The target is a Roadblock/LAMTOR2 domain-containing protein from Myxococcia.

Target sequence: MDFRDHLQKIAEGVDGTLFATLMGYDGVAVAEFQADTNGEAQIDVPSLLVEYSAVLAQITRNASPDAGKLEELSMKSERLTTIIRPVSQEYFLALALRPEANAGKGRYLLRINAPKIQQDLH

Starting minibinder sequence: SDAEIRATNRASRDVVIKYFEAKEPEEFLEAARQLEALLAQMEAVGRDSPRGQRFIRVIRSQIRKFRKFAERARAAQ

Predicted starting complex, target first:
Amino acid sequence: MDFRDHLQKIAEGVDGTLFATLMGYDGVAVAEFQADTNGEAQIDVPSLLVEYSAVLAQITRNASPDAGKLEELSMKSERLTTIIRPVSQEYFLALALRPEANAGKGRYLLRINAPKIQQDLH
Amino acid sequence: SDAEIRATNRASRDVVIKYFEAKEPEEFLEAARQLEALLAQMEAVGRDSPRGQRFIRVIRSQIRKFRKFAERARAAQ
């Protein structure tokens, strides 16, 4: 199963998913899945994730030895919920959801699928 | 122009997505060659743009990554 298929499976598991991606901390997606929006105006998730990737890189670089490495970050804004789960030193999963979507299910699906994706990374 | 810079960046992203799950050294080297052509294009259209300069750095980083992937894949043969 390739990375896009993993992303599609996660995205289809949560009603209200807009976008899922496997992205490097350099802001470059290595796989992505875009959900159908029925022609509605779309949030520019790639631009947001580039900004988020720079911040995430700094958080990861400065992680406390006592608290350990970052496992999850959720950002809830007025029109978008973004859930991020690191999968390696170089890559993270991101799931973008409508605000009314089940974020808890999104977090669960990222958690159970992250080891499968990490296993296939270079 | 900004349109050309954005289009060139999209093309580079498409190359990365296409080849990231490759297995053979030759495939990774082909990705690097395509990215080198896009780097030259970005240098032409984005030289005087802060956004273009950022994309130049990113494309160079991706070229180095794919060359490293090819080296690792060859060593595993």

All structures here are modeled, and the effects on binding are estimates drawn from them, untested by experiment.

The first step, F20→L in helix 1 of the binder, sends computed binding sharply down. F20 nestles among target F3, V30, Y91, L121 and H122, and its backbone hydrogen-bonds to H122. With leucine, no reliable bound arrangement emerges, which suggests that a smaller aliphatic side chain cannot stand in for the ring. The starting design remains the baseline.

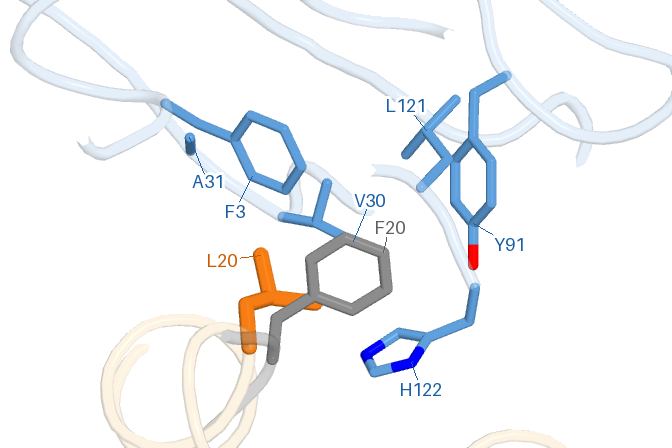
F20→L overlaid on the earlier pose, with the old side chain gray, the new one orange, and target residues, including F3, V30, Y91 and H122, blue. These views use one predicted model apiece and draw its polar contacts as dashes; the text counts only contacts that most of the models share.

K65→E, in helix 3, gives a far poorer predicted binder. The lysine forms a salt bridge with target D26, whereas the variant cannot be placed with confidence. Reversing the charge probably turns attraction into repulsion, and K65 stays.

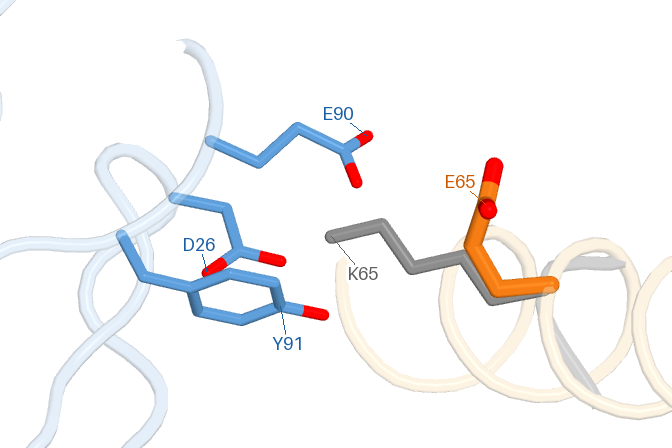
K65→E overlaid on the earlier pose, near target D26, E90 and Y91.

With Q62→R + K65→R, predicted affinity is much lower, and the pair is dropped. In the baseline, Q62 lies against target V28 and hydrogen-bonds to D26, the same aspartate that K65 engages. The variant has no dependable pose. Positive charge alone is apparently insufficient here, although neither arginine can be blamed individually.

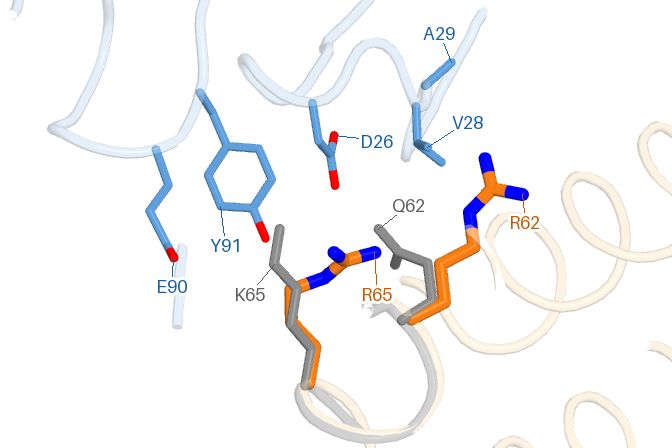
Q62→R + K65→R overlaid on the earlier pose, near target D26, V28 and E90.

The mutation E21→Q, in the loop after helix 1, is predicted to bind better. E21 touches target D2 and F3 and hydrogen-bonds to the F3 backbone, but in doing so brings its negative charge close to that of D2. Glutamine, similar in shape but neutral, keeps these contacts, so relief of repulsion is the likely benefit. Q21 enters the baseline.

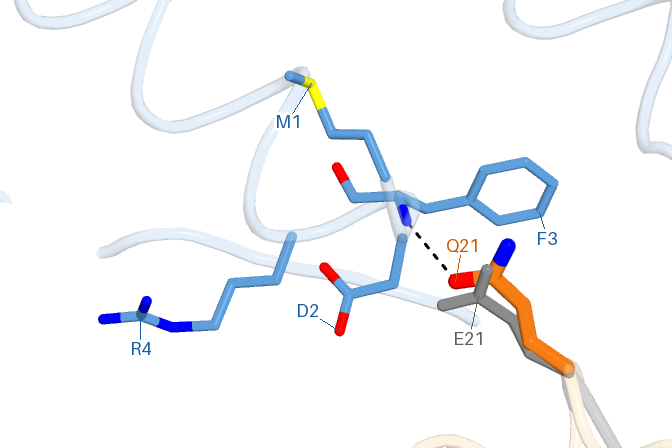
E21→Q beside target M1, D2, F3 and R4.

Computed binding goes down steeply with I17→V + Q21→H, and neither mutation is kept. Binder I17 rests on target V30 and E32, while Q21 hydrogen-bonds to the backbone of target F3. Valine may leave a gap and histidine may misalign that bond, but the modeled complex is too uncertain to show either effect.

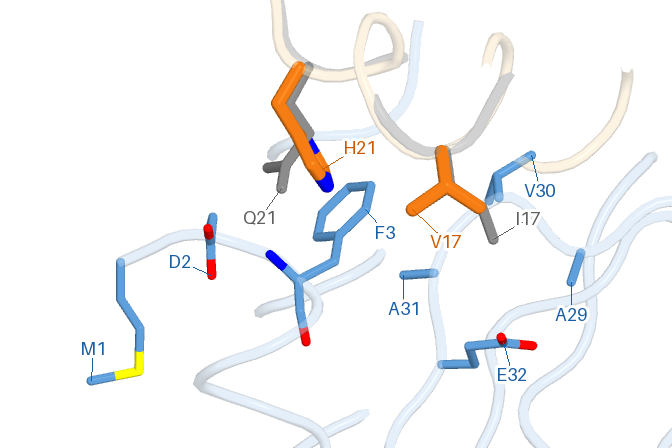
I17→V + Q21→H overlaid on the earlier pose, near target D2, F3, V30 and E32.

F20→A is predicted to bind far worse and is discarded. A methyl group replaces the ring that reaches target F3, V30, Y91, L121 and H122, and no convincing pose remains. Together with the leucine result, this points to a need for aromatic bulk at binder position 20.

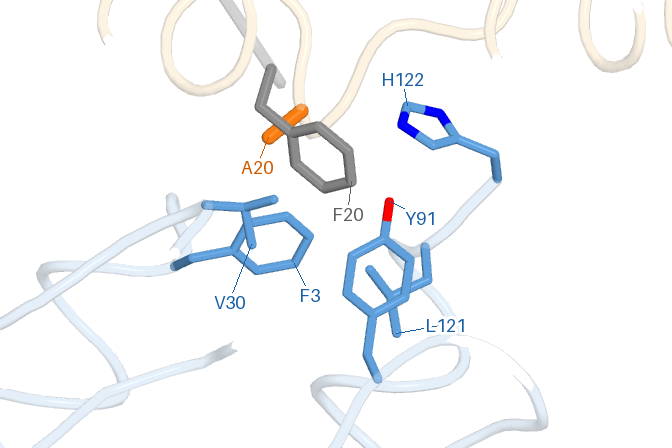
F20→A among target F3, V30, Y91, L121 and H122.

After V16→I, in helix 1, predicted affinity is about the same. Valine contacts target V28 and V30, and isoleucine only V28. The extra carbon seems to find no useful new surface, and the baseline keeps V16.

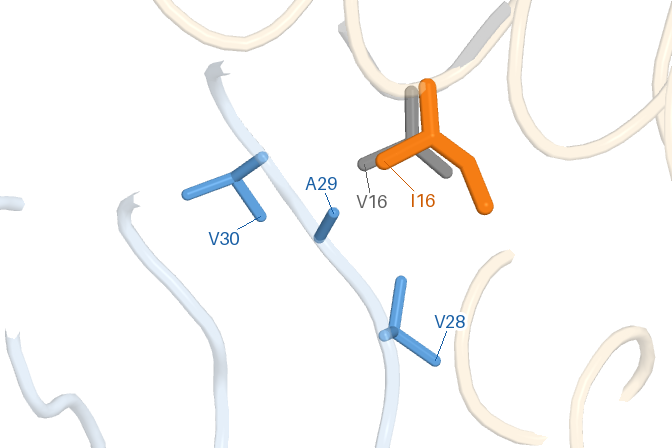
V16→I next to target V28, A29 and V30.

The step K65→H + F69→L yields a much poorer predicted binder and is not carried forward. In the current baseline, K65 forms salt bridges with target D26 and E90, and F69 leans on target H122. The variant lacks a trustworthy pose. Histidine, short and mostly neutral, would be a weak partner for the acids, but losing the F69 ring may also contribute.

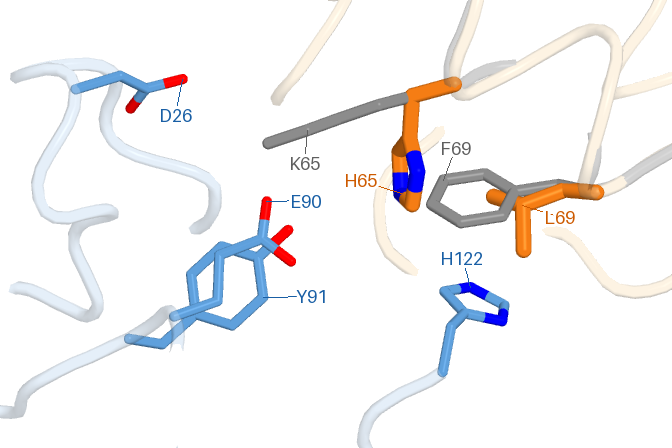
K65→H + F69→L overlaid on the earlier pose, near target D26, E90 and H122.

Predicted affinity is lower for Q21→E + R72→K, so the baseline stands. Binder position 72 only grazes target H122 with either side chain. E21 again puts a negative charge near target D2, and binder K65 loses its salt bridge to target E90. Since E21→Q helps on its own, its reversal is the likelier cause.

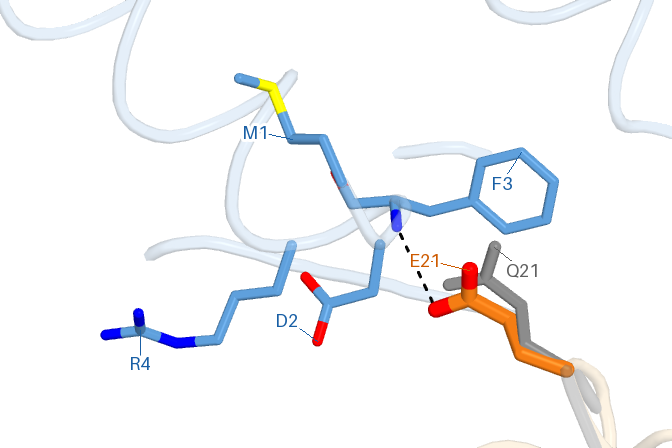
Q21→E beside target M1, D2, F3 and R4.

With F20→Y, computed binding goes up. Tyrosine preserves the ring's contacts with target F3, V30, Y91, L121 and H122, and adds hydrogen bonds to Y91 and the H122 backbone. Unlike leucine or alanine, it appears to fill the site while also serving nearby polar groups. Y20 is carried forward with Q21.

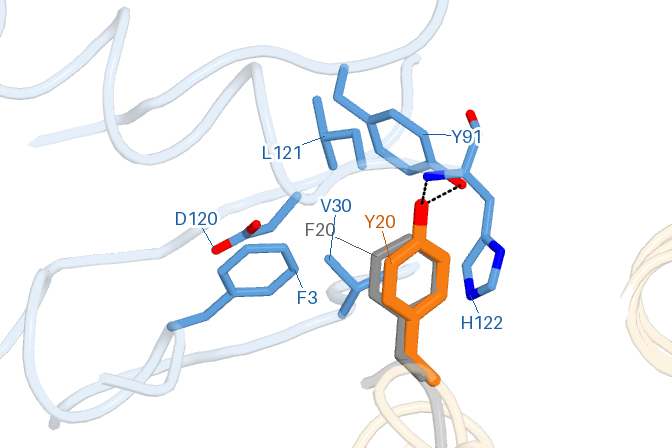
F20→Y among target F3, V30, Y91, L121 and H122.

V16→F makes a better predicted binder and joins the baseline. Like valine, phenylalanine sits on target V28 and V30, and its broad ring may cover them more fully. The interface also shifts elsewhere. Binder R6 gains a salt bridge with target D44 and binder R13 reaches target P46, while Y20 loses touch with target L121 and Y91, including the Y91 hydrogen bond. The benefit may therefore reflect the wider adjustment as well as the ring itself.

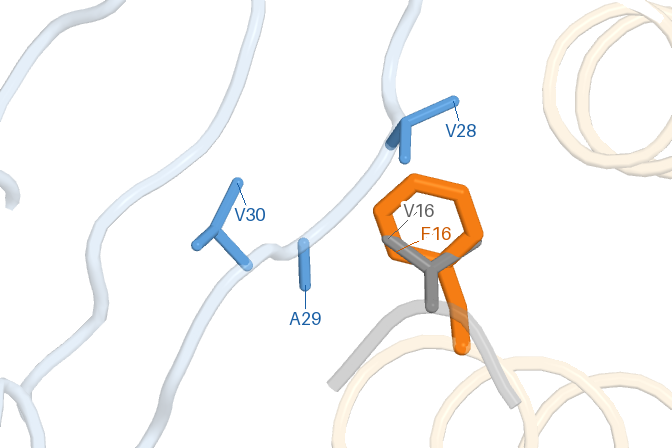
V16→F next to target V28, A29 and V30.

Computed binding is essentially unchanged by A31→G in the binder's helix 2. Neither alanine nor glycine makes lasting contact with the target, which fits the neutral result. The baseline retains alanine.

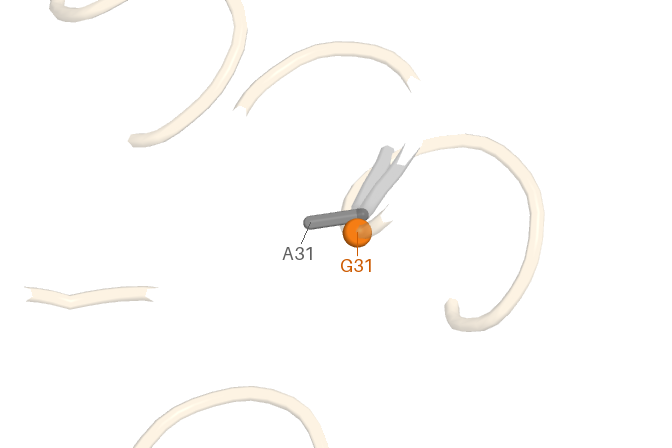
A31→G in the binder, with no target residue near enough to be drawn.

D14→E, in helix 1, is predicted to bind about as well as the baseline and is not adopted. The aspartate lies near the like charge of target E32, whereas the glutamate has no persistent partner. Losing that proximity might be expected to help, and the contacts do not explain why it fails to.

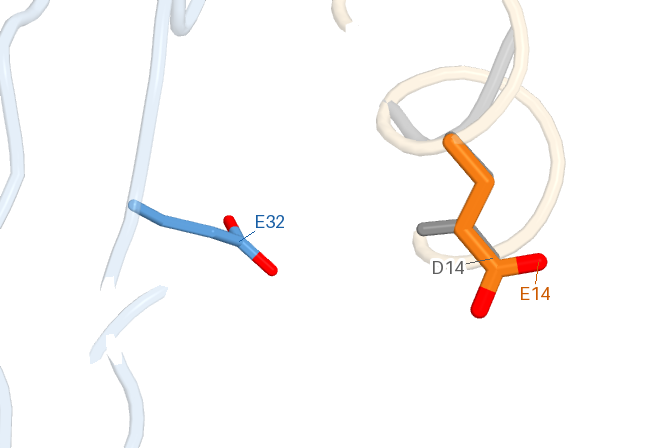
D14→E shown with target E32.

Predicted affinity falls a long way with R51→H + K65→N, and the baseline is unaltered. Binder R51 merely brushes target E51, while K65 pairs with target D26 and touches V28. The variant's placement is unreliable. Loss of the lysine's salt bridge is a plausible cause, in keeping with the other K65 variants, but R51→H may share responsibility.

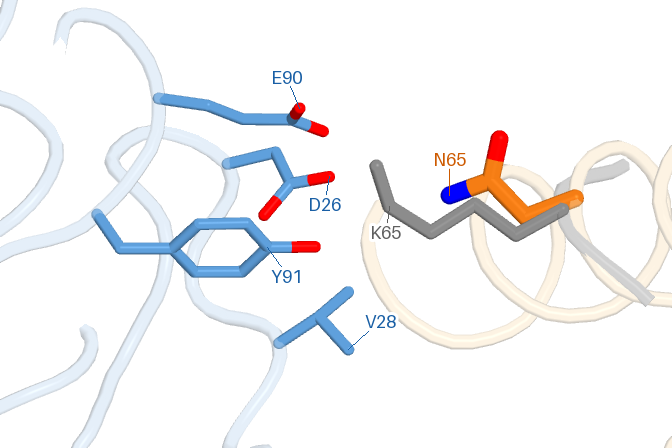
K65→N overlaid on the earlier pose, near target D26, V28 and E90.

F16→W is a far poorer predicted binder, so F16 stays. Tryptophan still covers target V28 and V30 and adds a hydrogen bond to the A29 backbone. Binder S61 gains a hydrogen bond to target D26 and binder I17 reaches target A31, although Y20 no longer rests against target H122. These mostly favorable changes do not account for so large a drop. The bulkier ring may disturb the fit around Y20.

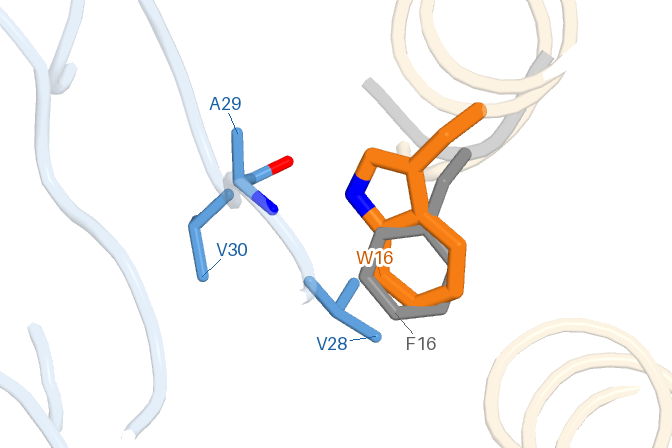
F16→W next to target V28, A29 and V30.

The helix 1 pair N9→L + R13→Q is predicted to bind better, and both mutations pass into the baseline. N9 hardly reaches target S47, whereas L9 finds a hydrophobic partner in target V50. Q13 gives up the arginine's contacts with target E32 and P46, instead lying against A29 and hydrogen-bonding to the backbone of G27 and A29. Binder R10 takes over the E32 salt bridge and S61 bonds to target D26, while binder R54, F55 and K65 lose some packing. The new hydrophobic contact and the backbone bonds could each help, but their shares cannot be separated.

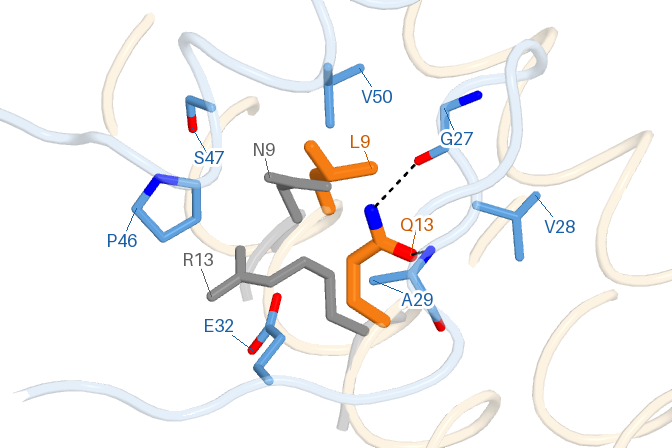
N9→L + R13→Q with target G27, A29, E32, S47 and V50.

On F69→E, in helix 3, computed binding goes down heavily, and the mutation is rejected. The phenylalanine lies against target H122, but glutamate makes no sustained contact. Binder R10, F16 and Q21 also lose interactions with target E32, V30 and F3, respectively, suggesting that this ring helps seat the wider interface.

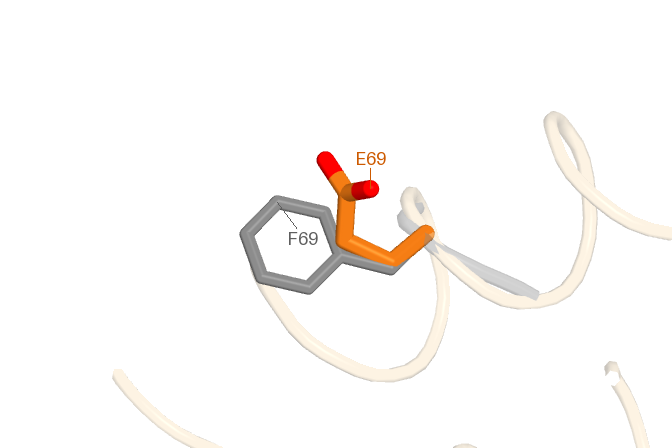
F69→E with the old binder overlaid on the new pose and no target residue near enough to be drawn.

The best design overall carries N9→L + R13→Q + V16→F + F20→Y + E21→Q. It has a confidently modeled interface and is predicted to bind far better than the start.

Final sequence: SDAEIRATLRASQDVFIKYYQAKEPEEFLEAARQLEALLAQMEAVGRDSPRGQRFIRVIRSQIRKFRKFAERARAAQ

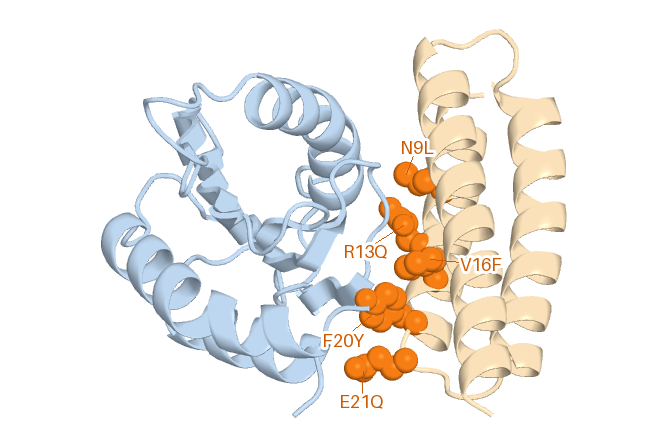
The final complex, with the target pale blue, the binder pale orange and the side chains that differ from the start as orange spheres.

Against this target, the predictions favor a binder with an aromatic center on helix 1. Position 20 calls for a ring against target F3, V30 and H122, with tyrosine preferred to phenylalanine. Position 16 does best with phenylalanine over target V28 and V30, flanked by binder I17. Leucine at 9 and glutamine at 13 are favored as a pair, meeting target V50 and the backbone of G27 and A29, and neutral glutamine at 21 suits the neighborhood of target D2. On helix 3, the predictions favor keeping lysine at 65 for target D26 and E90, and phenylalanine at 69 for target H122. Binder arginines at 6, 10, 51 and 54 pair with target D44, E32 and E51, though their individual value is untested.

The predictions argue against leucine or alanine at binder position 20, tryptophan at 16, and glutamate at 21, 65 or 69. Other replacements of K65 also fare badly, but each comes with another mutation. The preferred binder offers rings sized to the target's hydrophobic patches and meets target D2, D26 and E90 with neutral or positive partners.